# Reading an antibody interface on a DUF1450 protein

The target's only tyrosine sits on a strand just ahead of a cysteine-bearing loop, where an antibody Fv is modelled against this DUF1450 domain-containing protein from Chloroflexota. All structures and binding outcomes here are computed predictions, not measurements.

Target: MPKNSHKVKLALKYCGSCNPHVDLTRIARHLTKVAEARGDFQLVPLPEDGIDVVVILCGCPRACGNKAEVRARAGQSLLTAGESVNGRHVPEAHLPSTVEQELIKILDS

Starting Fv: VH: QVQLQESGPGLVKPSETLSLTCTVSGGSFSGSFWSWIRQPPGKGLEWIGYIFNREQTEYNPSLRSRVTISVDTSKNQFSLKLSSVTAADTAVYYCARRGSYSSYDGKLSFIWGQGTMVTVSS VL: DIQMTQSPSSLSASVGDRVTITCQASQDIDKYLNWYQQKPGKAPKLLIYDATKLQTGVPSRFSGSGSGTDFTFTISSLQPEDIATYYCQQTDDLPPTFGLGTKVDIK

Predicted complex (target, then binder):
């Protein structure tokens, strides 16, 4: 099957001030695998132009990386903060799959 | 058992670039905040910045225009470059690792190097 | 930047005394505060994280309390090996800033 000529650009923004309650790399590794399996989005560095979605990855509820300037880098943003995704409680074990589900909703819109 | 050791010149001339490396043994760079912190003699601590996951840096705004932190995975090192130094940059420089917070045991992994003194003098 | 005001700057106490050090943040930092011990010539050692949580291997005579802007670090019974400088650090927002330290000596 030919792939789309344009992939959705996804960037990650990590919060590094607070002591993390959750392992941010589990989420990042999961999204890498999903990108490889699906082919309709790609992870790009945050400085890149034309970012469609920024996922803000915070290891605690304080979400220090959820700044207006970060959100403005992309058309849409998705926030994880400790054991939450967009303000909804999510146990750590389910964070990678929940972030994937929210991302897929954005992609299918 | 992650161990950190700072290295670099102990004396740097004003206006030049301070360049330090931190050699990491017993671990990988993934999943950690690899940081530089400094302490002027007899004074308090100042966070310089970190690199996360070999790719994403954050710097203290007071130093941002002069600081670069980078990783060389082939040498198991991460580095600090601080340009245009003055006597105010004289300090003990520490490298440090803050790991992932394990929900299993709740333990915070935070490891510091021994520190290296850097003097900025003519 | 969030400023951390630490008091006192120094103190002397006898072995067995209760020692209290305070740290005040210039804005609400919730519980995102660490306490460190630094002995001369050594790197800081983390004692307390997230205001109240004792790091593994740290003696139980050390404790922390507070939230918001006002934080307290306590040594319930001062020991000779506790001679050091103690620092608070906020971890709520970048740059993570430190108090100026409290030097603790034995009388």

Numbering is sequential along each chain. Antibody residues are marked heavy or light; all others are the target's. Each candidate mutates the incumbent, the best design so far, and is compared with it.

## Heavy G99F + light D92Q

How do an added ring in CDR-H3 and a neutral amide in CDR-L3 fare?

Result: The pair is predicted to impair binding. Light Q92 reduces a salt bridge with R62 to a hydrogen bond, while heavy F99 finds no lasting contact. Heavy Y50 also loses its bond to the G16 backbone.

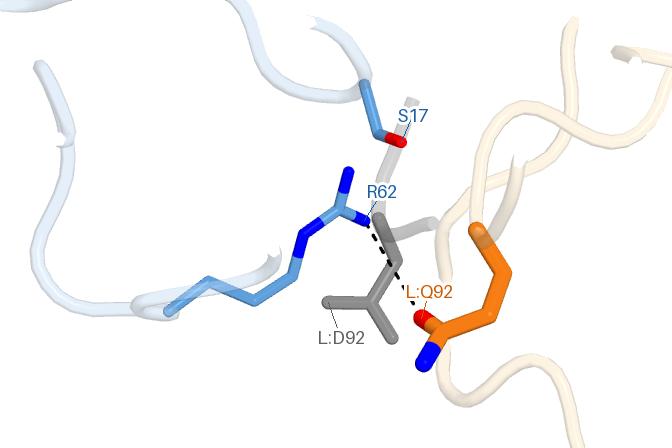
Light D92Q beside target S17 and R62, with the old side chain gray, the new one orange and the target blue. Throughout, dashed lines are the polar contacts of just the one model drawn; the text counts only contacts that most of the models share.

## Light D92Y

What if tyrosine replaces that aspartate?

Result: This is predicted to improve binding, and it becomes the incumbent. The salt bridge goes, but light Y92 lies against R62 and its backbone hydrogen-bonds to S17 and R62. Light Y32 gains a bond to the R62 backbone. An aromatic face plausibly suits arginine's flat, charged end.

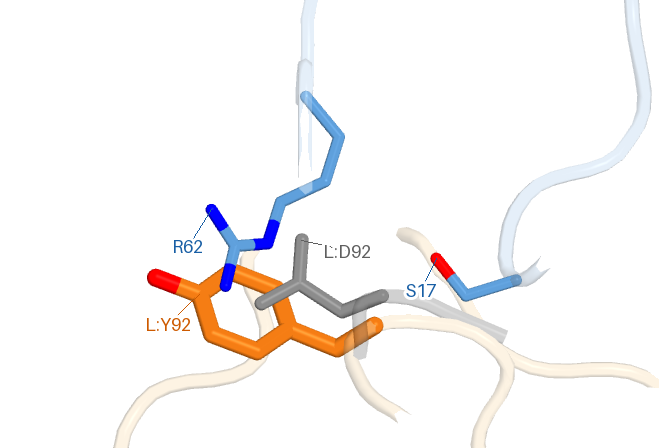
Light D92Y with target S17 and R62.

## Heavy Y50K + heavy F52Y

What do a lysine and a new hydroxyl do in CDR-H2?

Result: Predicted binding is severely impaired. Heavy Y52 still meets Y14, but heavy K50 lacks tyrosine's hydrogen bond to the G16 backbone. That loss may contribute, though neither mutation is tested alone.

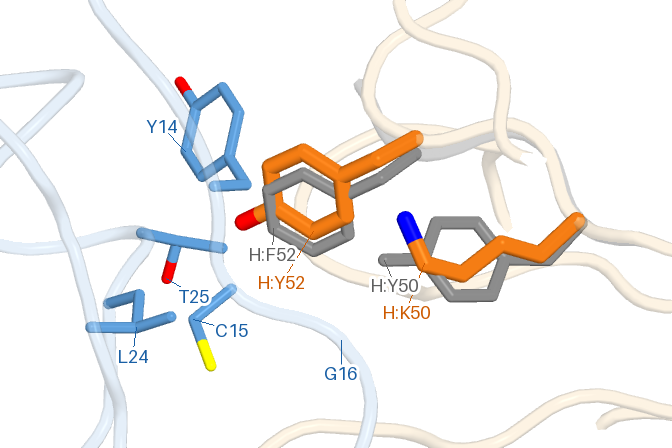
Heavy F52Y and Y50K with target Y14, C15, G16, L24 and T25.

## Light Y49F + light D93T

What follows from removing a framework hydroxyl and a CDR-L3 charge?

Result: The pair is predicted to be harmless, with no gain, so the incumbent stays. Light 49 only grazes N19 either way. Light T93 gives up salt bridges to R62 and K67, suggesting that they are dispensable.

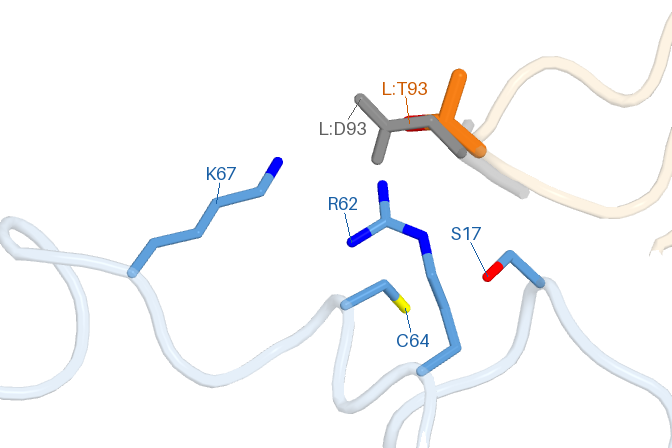
Light D93T with target S17, R62, C64 and K67.

## Heavy F52T + light Y92M

How does the design fare with these rings replaced?

Result: The swap is predicted to be very harmful. The incumbent's rings rest against Y14 and R62, but the candidate cannot be placed reliably, leaving the cause open.

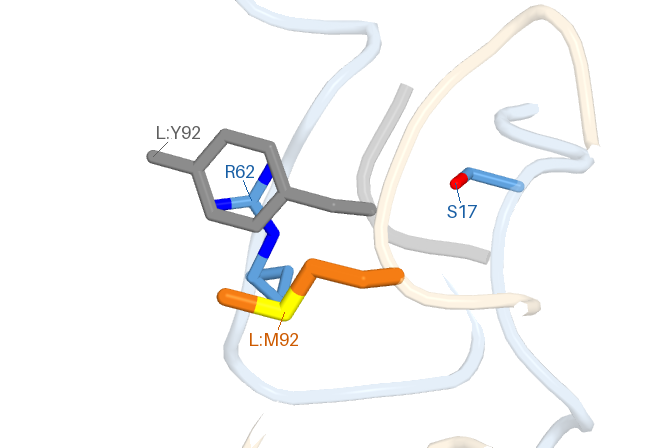
Light Y92M with target S17 and R62.

## Heavy F52I + heavy R98Q

What about a branched hydrocarbon in CDR-H2 and an amide in CDR-H3?

Result: Together they are predicted to be helpful, and both carry forward. Heavy I52 maintains contact with Y14, so a ring is unnecessary there. Heavy Q98 keeps arginine's backbone bond to G16 but drops the one to C18. Heavy F33, Y101 and L108 newly reach Y14, D23 and P20, respectively, perhaps reflecting a closer fit.

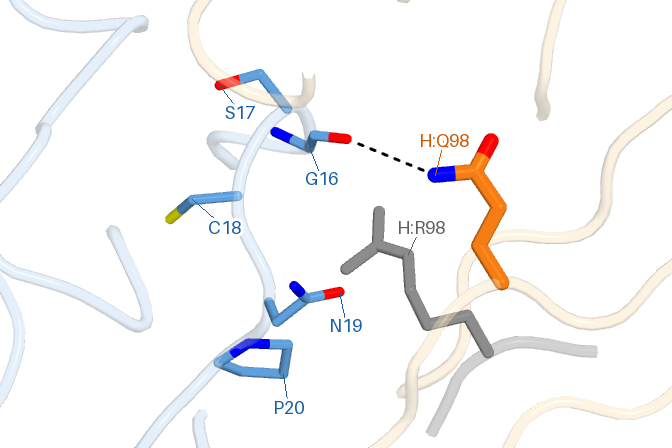
Heavy R98Q with target G16, S17, C18, N19 and P20.

## Heavy Q56N + light Y92N

What does asparagine do at these positions?

Result: The candidate is predicted to impair binding greatly. Heavy N56 here loses glutamine's bonds to the L12 and Y14 backbone. Light N92 still contacts R62, but without a ring, and light Y32 loses its bond there. Either side could be responsible.

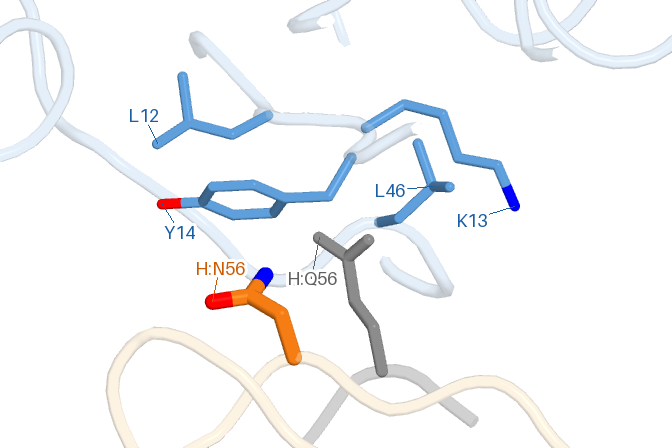
Heavy Q56N with target L12, K13, Y14 and L46.

## Heavy S102Y + light D93H

What happens when rings replace these small side chains?

Result: A very harmful effect is predicted. In the incumbent, heavy S102 brushes D23 and light D93 pairs with R62 and K67. No dependable structure emerges, but threonine's tolerance at light 93 argues against lost charge alone as the cause.

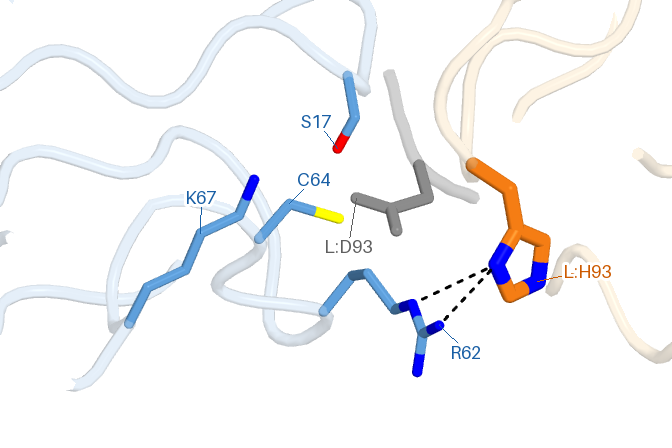
Light D93H with target S17, R62, C64 and K67.

## Heavy Q56N + heavy S103D

How does the shorter amide fare alongside an acid in CDR-H3?

Result: This combination is predicted to be very harmful. Heavy N56 preserves the strand bonds, but heavy D103 leaves serine's place near D23, R26 and E92 for P20. Heavy Y101 shifts from P20 and H21 to Y14 and L24. Repulsion from the target's acids may rearrange the loop.

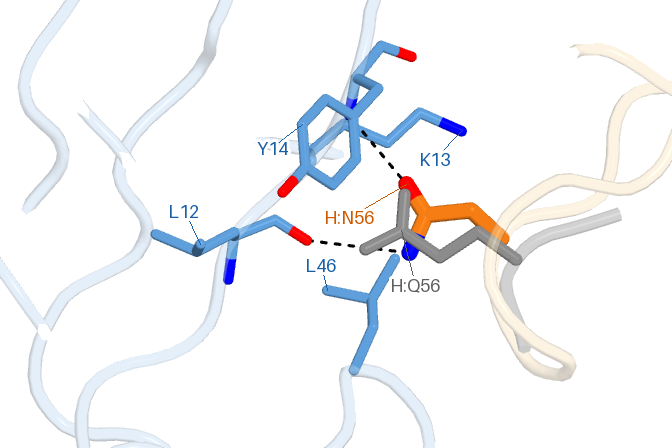
Heavy Q56N with target L12, K13, Y14 and L46.

## Heavy I52L + heavy F110M

What comes of exchanging these hydrophobic residues for others?

Result: The exchanges are predicted to impair binding sharply. Heavy L52 still touches Y14, while heavy M110 loses a faint contact with N19. Heavy Y101 leaves P20, H21 and V22, suggesting an indirect effect on CDR-H3.

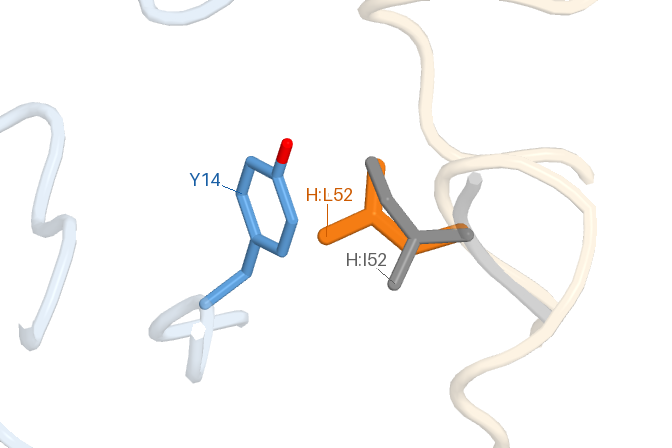
Heavy I52L with target Y14.

## Heavy E55A + light Y92Q

What if alanine enters CDR-H2 and glutamine enters CDR-L3?

Result: Binding is predicted to be badly impaired. The replaced residues lie against P45 and R62, but the candidate's placement is too uncertain to show what happens there.

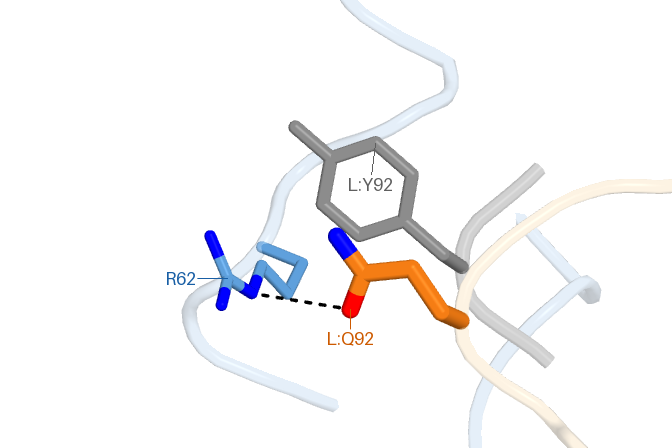
Light Y92Q with target R62.

## Heavy F33E + light T91H

How do an acid in CDR-H1 and a histidine in CDR-L3 fare?

Result: They are predicted to be very harmful. In the incumbent, heavy F33 covers Y14, C15 and G16, and light T91 bonds through its backbone to S17 and C18. Buried charge or crowding could be to blame, but no trustworthy structure settles it.

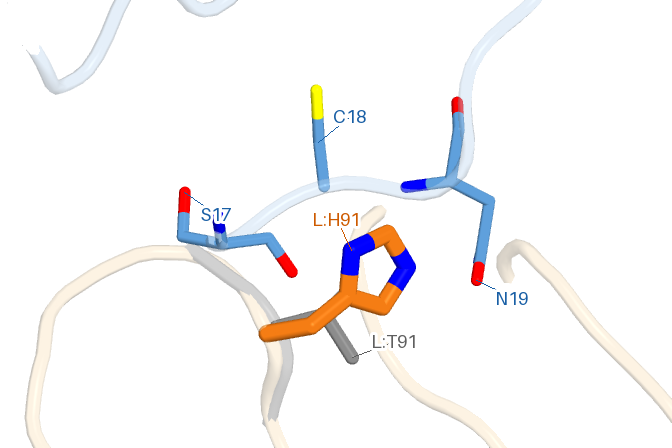
Light T91H, laid onto the earlier design's pose, with target S17, C18 and N19.

## Heavy G99Y + heavy L108M

What do tyrosine and methionine bring to CDR-H3?

Result: The pair is predicted to be harmful. Where glycine only skims P20, heavy Y99 spans G16 through P20 and bonds to the S17 backbone. Heavy M108 keeps N19 but loses P20. The added contacts do not explain the decline; the loop may need glycine's flexibility.

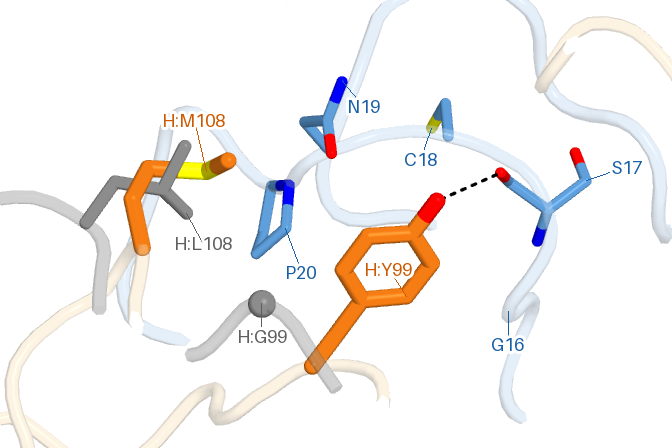
Heavy G99Y and L108M with target G16, S17, C18, N19 and P20.

## Heavy L108K + light L94Y

What if these leucines become lysine and tyrosine?

Result: The mutations are predicted to impair binding severely. Light Y94 extends from S17 to G16 and C64, adding hydrogen bonds. However, heavy K108 leaves N19 and P20, and light D50 loses its bond to N19. Lysine may be a poor partner for that uncharged patch.

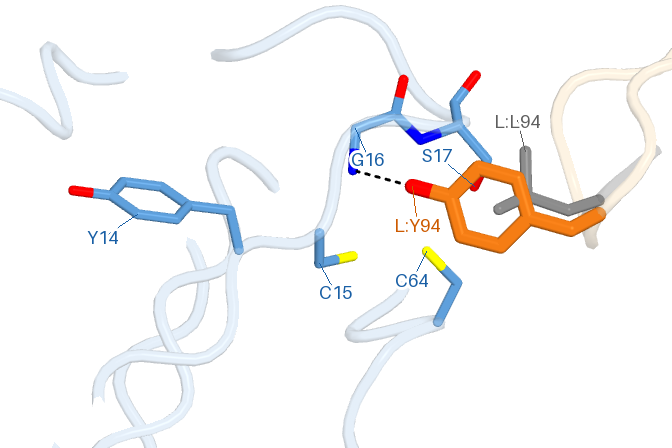
Light L94Y with target Y14, C15, G16, S17 and C64.

## Heavy E55D

Does shortening this CDR-H2 acid matter?

Result: It is predicted to be harmless but no better, and is not kept. Contact with P45 fades and heavy Q56 stops resting against Y14, apparently at little cost.

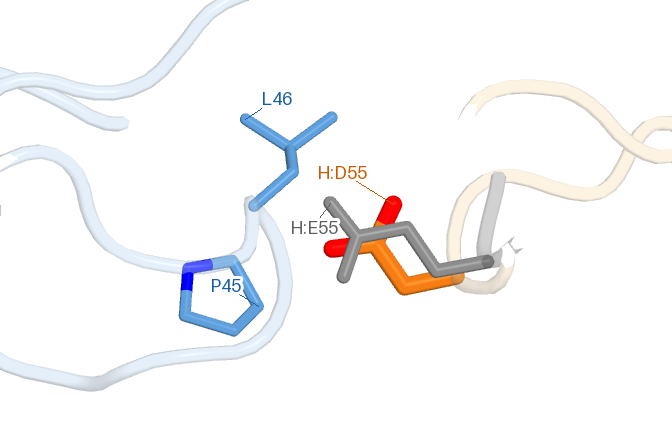
Heavy E55D with target P45 and L46.

## Light P96L

What does leucine do in place of this CDR-L3 proline?

Result: Predicted binding is essentially unchanged, so the incumbent stands. Leucine reaches S17, which proline does not steadily touch, but hydrocarbon against a small polar residue probably adds little.

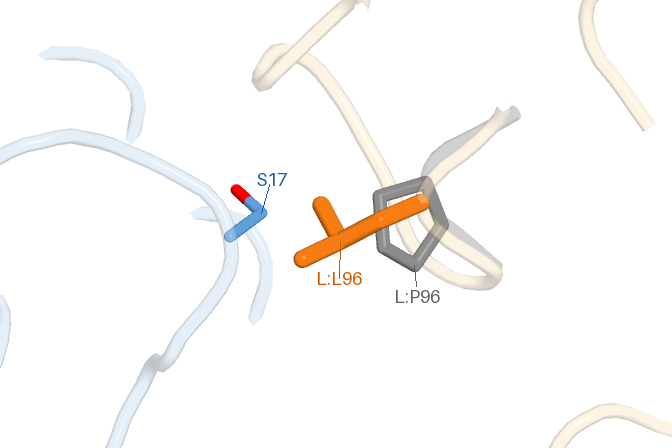
Light P96L with target S17.

## Heavy E55D + heavy Q56N

What happens when these neighbours shorten together?

Result: The pair is predicted to improve binding and becomes the incumbent. Heavy D55 holds P45 and gains a bond to the L46 backbone, while heavy N56 retains the L12 and Y14 bonds. Since heavy E55D alone is neutral, the shorter side chains may fit cooperatively.

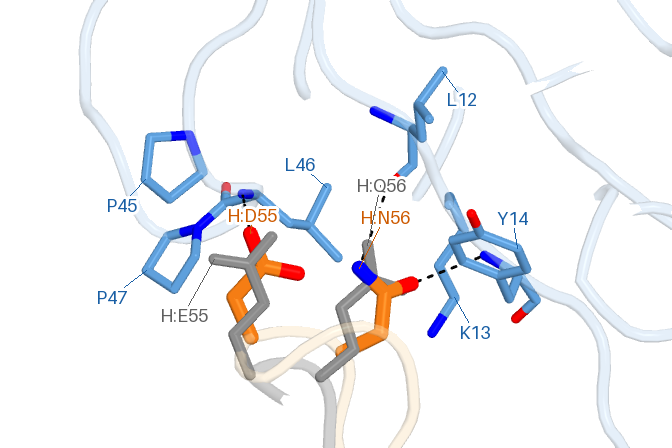
Heavy Q56N and E55D with target L12, K13, Y14, P45, L46 and P47.

## Heavy N56A + light L94Y

How does trimming the amide combine with enlarging light 94?

Result: This is predicted to be very harmful. Heavy A56 touches Y14 but cannot make the side-chain bonds to the strand, and heavy D55 releases P45 and L46. Light Y94 again adds contacts with G16 and C64, without an overall benefit.

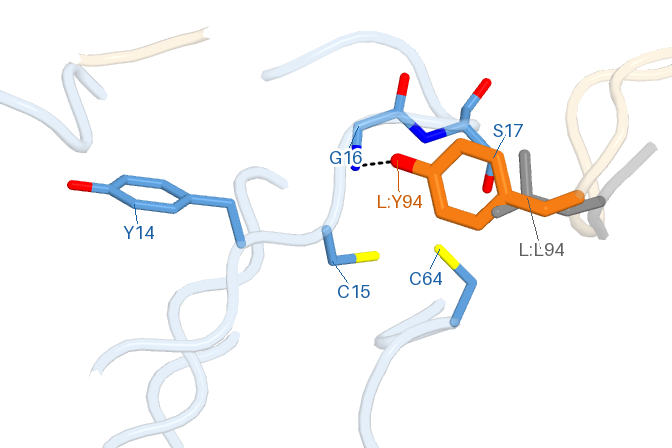
Light L94Y with target Y14, C15, G16, S17 and C64.

## What this target wants

The best design carries light D92Y + heavy F52I + heavy R98Q + heavy E55D + heavy Q56N. It is predicted to bind far better than the start, with a confidently modelled interface.

Final Fv: VH: QVQLQESGPGLVKPSETLSLTCTVSGGSFSGSFWSWIRQPPGKGLEWIGYIINRDNTEYNPSLRSRVTISVDTSKNQFSLKLSSVTAADTAVYYCARQGSYSSYDGKLSFIWGQGTMVTVSS VL: DIQMTQSPSSLSASVGDRVTITCQASQDIDKYLNWYQQKPGKAPKLLIYDATKLQTGVPSRFSGSGSGTDFTFTISSLQPEDIATYYCQQTYDLPPTFGLGTKVDIK

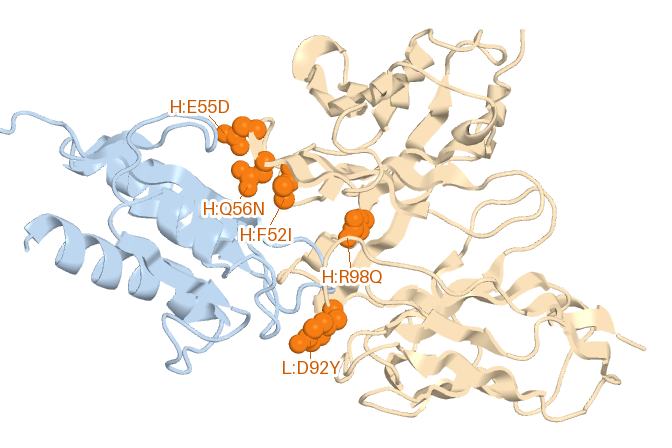
The final complex, with the target pale blue, the binder pale orange and side chains that differ from the start as orange spheres.

The predictions favor hydrophobic cover for Y14 from heavy F33 and I52, and an aromatic at light 92 joining light Y32 against R62. They favor polar partners for exposed backbone: heavy Y50 and Q98 at G16, and the short heavy D55 and N56 pair at L46, L12 and Y14. Heavy Y101 and L108 cover the P20 region, while light N34 and D50 hydrogen-bond to N19. Most of these preferences are inferred from paired mutations or retained contacts.

The predictions disfavor candidates with new charges at heavy 33, 50, 103 or 108, rings at heavy 99 or light 94, or no ring at light 92. Salt bridges to R62 appear optional, and extra contacts alone do not ensure better predicted binding.